# Designing a minibinder against FAD:protein FMN transferase

The target was FAD:protein FMN transferase from Micromonospora, possibly a single domain of it.

Target sequence: MATTTEPGRRAWVEQVMGLPVSVHLRGPGVRDAAVAARVGAFFAELRAADDTFSTYRPDSVLGRLDGRSPDPATAEPAVREVVELCERARLRTDGRFDARRLPLPRGGVGFDPSGLVKGWAVARAARWLTDLPDHDVCLNAGGDVLLRAAPDRPAWRVGVEDPQRPGHLLDVLERASGAVATSGT

Starting minibinder: MSLVEILKLLKKAKTESDPKEYMEKLKKKLKKEGIELYVIYSEDDPNKIEQAHVIGDDGYIISFNS

Co-folded model of the target and the binder:
């Protein structure tokens, strides 16, 4: 009689960028050092984004600018990319979103890209996880969920709270892959 | 325990006199059922829950925003 063994599973959770961020993997060897190293690299990229873009910390790259917009000519590549994304958002919204003119956590008005950075950083870092060919991934960053499951494995089940009825589920999504935003407007 | 039941228990924390103690008891209760609970509290009010993640053995996930 063949014994069906379910794949191992493991979860990691860290608070980073002011959010709880969780990674849930299913697949072979989830306790192997190589798998742990990839999850470590994922979280390290998020910590590096916080070291660059935090407007709460005076010692981050943006904190040292004290609300001034970065100079594209001298900014490191990640900062240039985020500044460019903020400019595109400003143009697309006809100035309704303008990262250069936001109230700062440490006082005053200035450059705060926080509305874009969290999604940008998570999407960049997720490659450490989604490039694992034999693992299913559920990544949850503050309610933004990224999913991958092999077609022959159970889909992920993600509970979605009904924004019209707090404390009730609108749905439980069964998804093999994709992105789900569970945070409210 | 179902996702709906867990969500209701998380929401109940808002009416508790000591939300941290309540959440620690809930964390222990859920762990006995193979469910991990992680809670982030507000910097401005250490008794205010900002967010929680619930990770179940059967591959279900909910994210609770207060």

All structures were modelled, and every statement about binding is a prediction drawn from them, not a measurement.

## The binder's strands and first helix

Step 1 combined Y38→F, I55→K and D58→E. On the binder's strands, Y38 had rested against target V13 and I55 against target A11 and H24, while loop residue D58 grazed target R157. Computed binding went down, and the starting design remained the parent. The variant could not be placed reliably, perhaps because lysine brought a charge to a partly nonpolar patch.

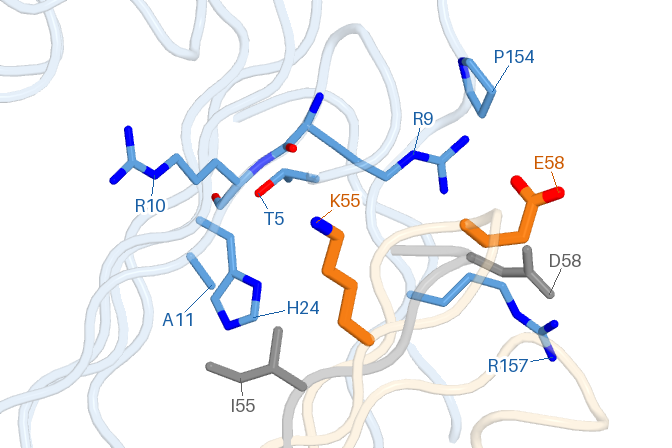
I55→K and D58→E near target R9, A11, H24 and R157, with old side chains gray, new ones orange and target residues blue. In every panel, a dashed line is a polar contact in that particular model; some don't hold up in repeat predictions, and the text doesn't count them.

Step 2 changed the first helix with L3→R, K8→Y and K11→D. L3 had touched target L169 and V172, K8 had brushed target G167, and K11 had formed a salt bridge with target E161. By the model, this variant was less likely to bind. Its position was uncertain, but charge reversal is a plausible cause, since aspartate at 11 would repel the glutamate that lysine had attracted.

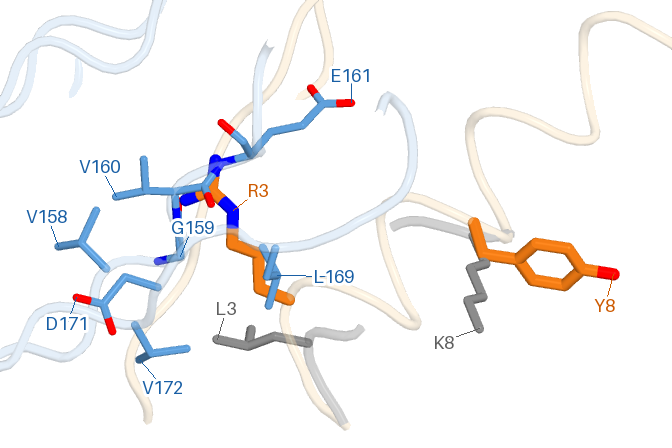
L3→R and K8→Y, laid onto the parent's pose near target E161, L169, D171 and V172.

Step 3 introduced V4→E, E50→L and H53→N. V4 in the helix had leaned on target L169. On the second strand, E50 had no lasting partner, while H53 lay against target P20 and N140 and hydrogen-bonded to target S22. Computed binding went up, and all three mutations entered the new parent.

E4 now hydrogen-bonded to the backbone of target L169, L50 covered target P20, and N53 bonded to target S22 and N140. Leucine suits a nonpolar proline ring, and a compact amide can both donate and accept hydrogen bonds. Either could have helped, but no mutation was tested alone.

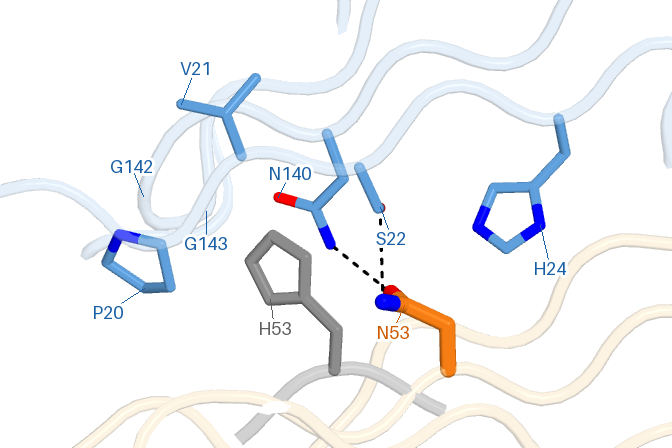
H53→N beside target P20, S22, H24 and N140.

## The middle strand and its neighbors

Step 4 made E4→Q, Q51→A and G59→A. E4 had contacted target H168 and L169, and G59 had skimmed target R26, W156 and R157. Q51 had hydrogen-bonded to target S22, N140 and the backbone of P20. The model judged the variant less likely to bind. Q4 still bonded to the target backbone and A59 met target W156, but A51 hardly reached target N140. Losing the glutamine's hydrogen bonds probably outweighed the added packing.

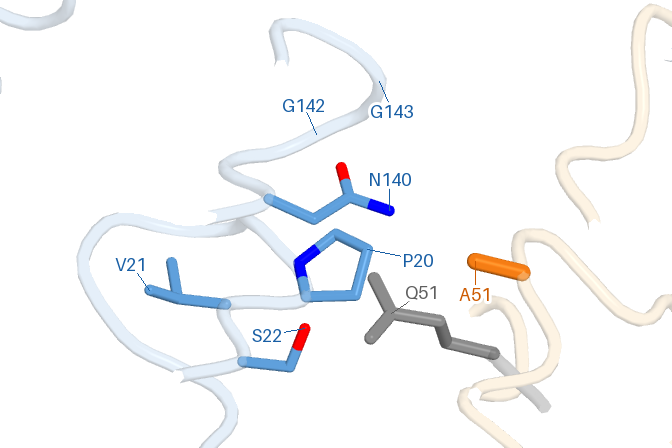
Q51→A near target P20, S22 and N140.

In step 5 the mutations were I40→H, Y41→R and N53→T. On the first strand, I40 had nestled against target V13, Q15 and P20, and Y41 had made a backbone hydrogen bond to target Q15. N53 had bonded to target S22 and N140. Computed binding fell, with no dependable placement. Histidine may have been too polar for the isoleucine's site, or threonine too short to replace the amide.

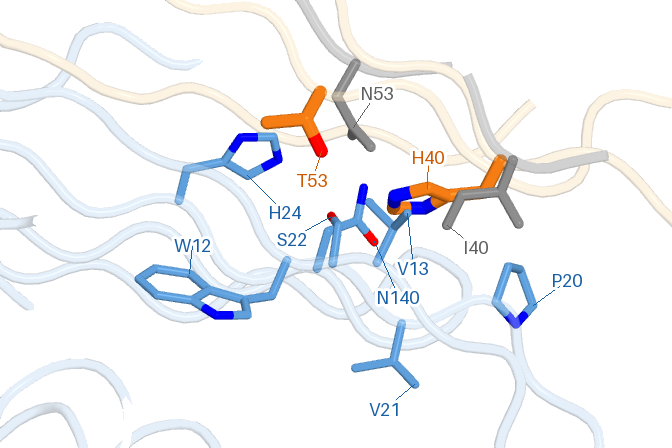
I40→H and N53→T, overlaid on the parent's pose near target V13, P20, S22 and N140.

Step 6 shortened side chains with E43→D, I55→V and I62→V. Loop residue E43 had touched target Q15, I55 had touched target H24 and W156, and I62 had no regular partner. Computed binding stayed about level, and the parent was kept. D43 only grazed target Q15, V55 retained target H24, and V62 remained unengaged. Preserving each residue's chemical character probably made the trimming tolerable.

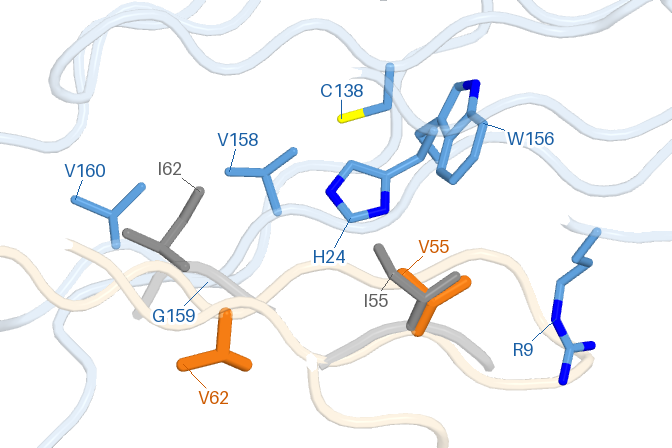
I55→V and I62→V near target H24, W156 and V158.

Step 7 tried E43→P, I55→K and Y60→L. E43 had lain against target Q15 and I55 against target H24 and W156, while Y60, on the third strand, brushed target W156 and R157. The result was less likely to bind, by the model, and its placement was unreliable. As in step 1, lysine at 55 was a suspect, since its charge could clash with nearby target R9.

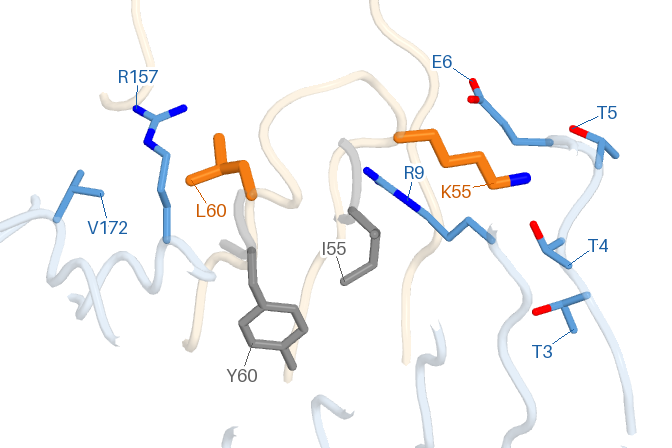
I55→K and Y60→L, shown with target T5, E6, R9 and R157.

Step 8 brought E4→T, Q51→R and Y60→E. E4 had bonded to the backbone of target L169, Q51 had linked target P20, S22 and N140, and Y60 had lightly met target W156 and R157. Down went computed binding, leaving no trustworthy arrangement. Arginine is longer than glutamine and its side chain cannot accept hydrogen bonds, so it may have disrupted the network around 51.

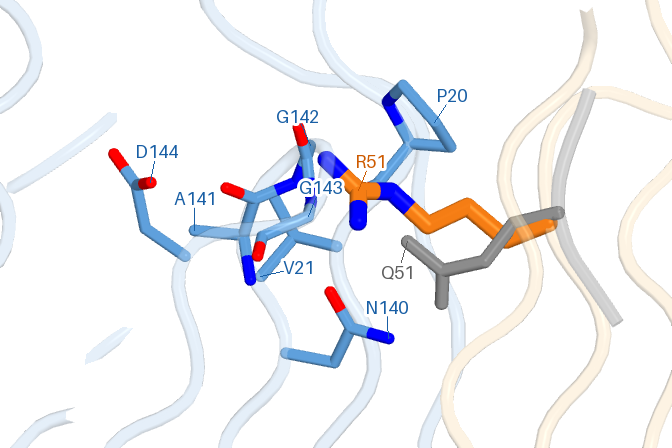
Q51→R, laid onto the parent's pose near target P20, N140 and G142.

## The helix and the loops

Step 9 paired E4→V with E43→K and N65→H. E4 had contacted target H168 and L169, E43 target Q15, and N65, faintly, target N140, G142, G143 and T182. The model rated this design less likely to bind and could not settle its position. Valine cannot make a side-chain hydrogen bond, but the starting design had docked with V4, so the other mutations may have contributed.

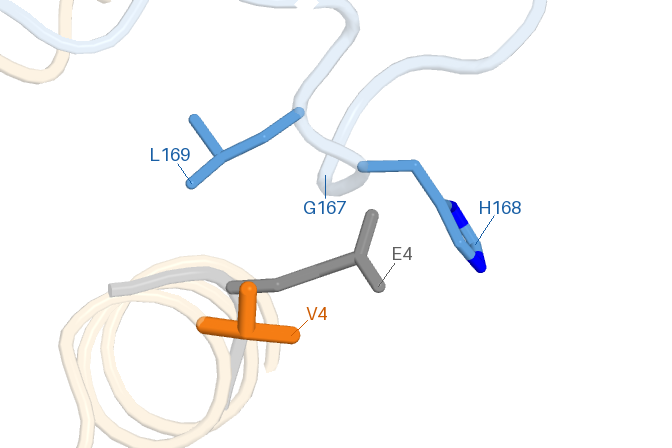
E4→V beside target G167, H168 and L169.

Step 10 combined E4→H, I40→H and Y60→L. E4 had sat against target H168 and L169, I40 against target V13, Q15 and P20, and Y60 just within reach of target W156 and R157. Computed binding dropped sharply, and no credible complex emerged. Histidine at 40 had now twice accompanied a decline, consistent with a nonpolar preference there, although the same was true of leucine at 60.

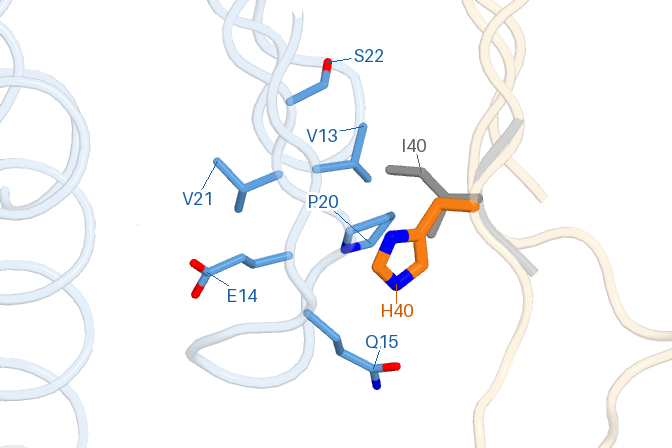
I40→H among target V13, Q15, P20 and V21.

Step 11 made L3→K, I55→V and D57→P. L3 had touched target V172, and I55 target H24 and W156. Loop residue D57 had formed a salt bridge with target R9 and a backbone hydrogen bond to target R26. By the model, the variant was far more likely to bind, and it became the parent with all three mutations.

K3 lay on target L169, though near the like charge of target R157. V55 met target R9, which P57 only grazed. Elsewhere, I40 reached target V21, E43 gained a backbone hydrogen bond to target Q15, and N53 bonded to target H24, while E4 largely let go. The mutated residues' own contacts did not explain the gain. Proline may have stiffened the loop and helped seat the strands, but its effect was not isolated.

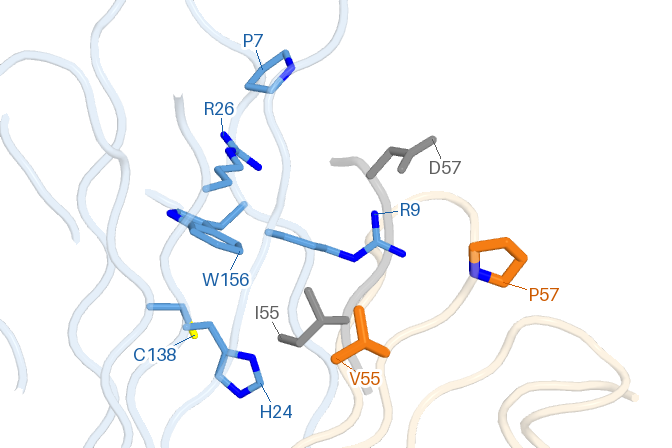
I55→V and D57→P near target R9, H24, R26 and W156.

## The third strand and the interface margins

Step 12 introduced K8→R, Y60→T and S66→A. Neither K8 nor S66 had a steady partner, whereas Y60 now lay over target R157 and G159 and hydrogen-bonded to target D171 and the G159 backbone. Computed binding declined. R8 and A66 stayed unengaged, and T60 held only target R157. Binder L7 also lost target E161, H168 and L169, so a shorter reach at 60 and a loosened helix may both have mattered.

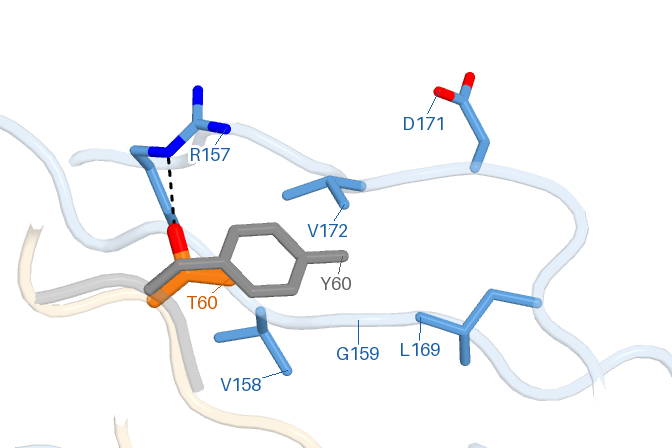
Y60→T near target R157, G159 and D171.

Step 13 tested I40→R, D58→E and I61→T. I40 had covered target V13, E14, Q15, P20 and V21, and D58 had formed a salt bridge with target R157. I61 had fitted against target H24, C138, W156 and V158, its backbone pairing with target R157 and G159. The model found this variant far less likely to bind and gave it no reliable position. Putting polar groups into both isoleucine sites probably spoiled their hydrophobic packing.

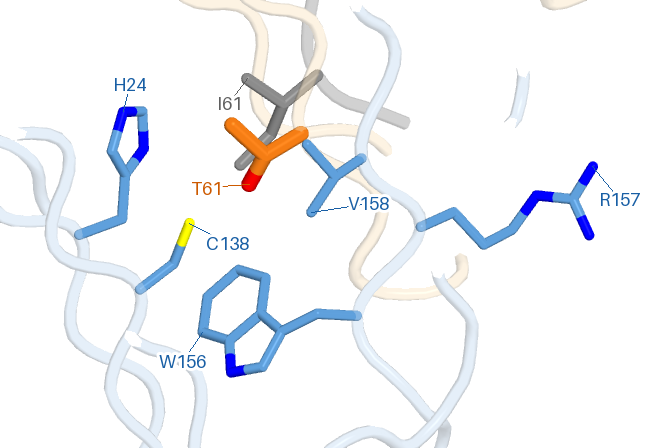
I61→T among target H24, C138, W156 and V158.

Step 14 made E4→L, Y38→K and E43→P. E4 had only skimmed target G167, H168 and L169, Y38 had touched target A11, and E43 had made its backbone hydrogen bond to target Q15. Computed binding went down steeply. L4 met target L169 and K38 target A11 and V13, but P43 kept only packing with target Q15. Binder L50 and Q51 also lost contacts. Proline lacks a backbone NH and restricts the chain, which may have unsettled this edge.

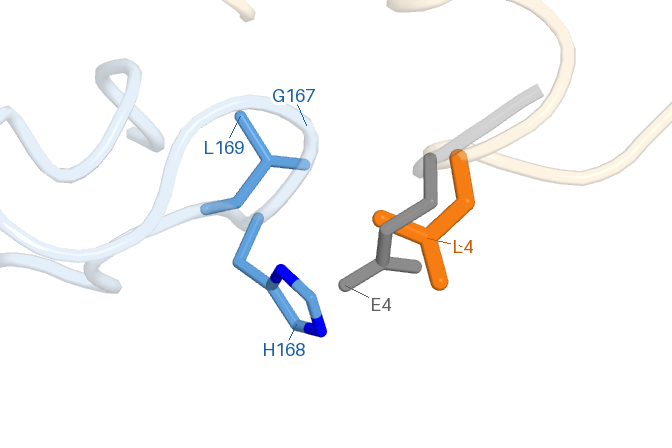
E4→L next to target G167, H168 and L169.

Step 15 combined Y38→F, Y60→E and F64→W. Y38 had rested on target A11, Y60 had engaged target R157, G159 and D171, and F64 had brushed target E161. The variant was about as likely to bind, by the model, so the parent stayed. F38 kept target A11, E60 formed a salt bridge with target R157, and W64 hydrogen-bonded to target E161. These new interactions may have offset the loss of Y60's hydrogen bonds.

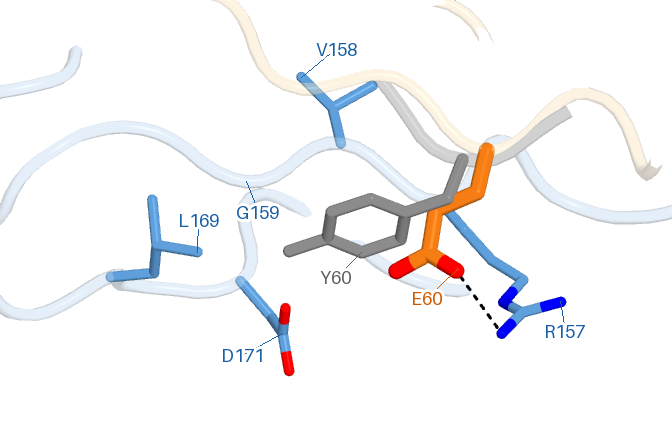
Y60→E near target R157, G159 and D171.

Step 16 applied E4→D, I61→V and N65→S. E4 had grazed target G167, H168 and L169, I61 had filled the site around target C138 and V158, and N65 had hydrogen-bonded to target N140. Computed binding fell a long way. D4 had no steady partner, and S65 kept its bond. V61 lost target C138 and V158 and the backbone pairing with target G159, while binder L7 slipped from target E161, G167 and H168. Valine was probably too small to anchor the strand, though it was not tested alone.

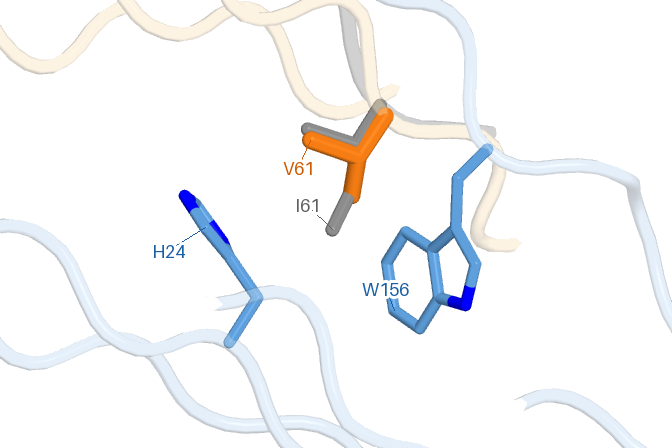
I61→V near target H24 and W156, with the parent laid onto the variant's pose.

## The whole interface

The best design came from step 11 and carried L3→K, V4→E, E50→L, H53→N, I55→V and D57→P. Its predicted interface was confident, and by the model it was far more likely to bind than the starting design.

Final sequence: MSKEEILKLLKKAKTESDPKEYMEKLKKKLKKEGIELYVIYSEDDPNKILQANVVGPDGYIISFNS

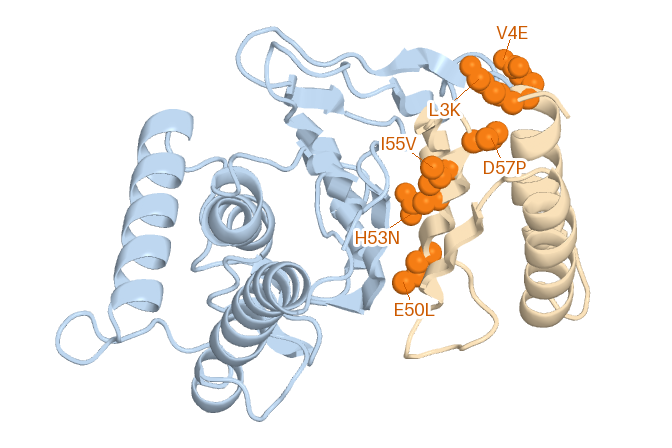
The final complex, with the target pale blue, the binder pale orange and side chains that differ from the start as orange spheres.

The predictions favored isoleucine at binder position 61, against target C138, W156 and V158, with the binder's backbone paired to target R157 and G159. They also favored nonpolar I40 and L50 around target P20, and the amides Q51 and N53 bonding to target S22, H24 and N140. On the helix, L7 covered target L169 and K11 paired with target E161. The best design had a small nonpolar residue at 55 and proline at 57, while 60 accommodated tyrosine or, alongside other mutations, glutamate.

Because mutations always came in groups, the warnings are inferences. The predictions disfavored polar residues at 40, smaller or polar ones at 61, loss of the amides at 51 and 53, lysine at 55, proline at 43 and an acidic residue at 11.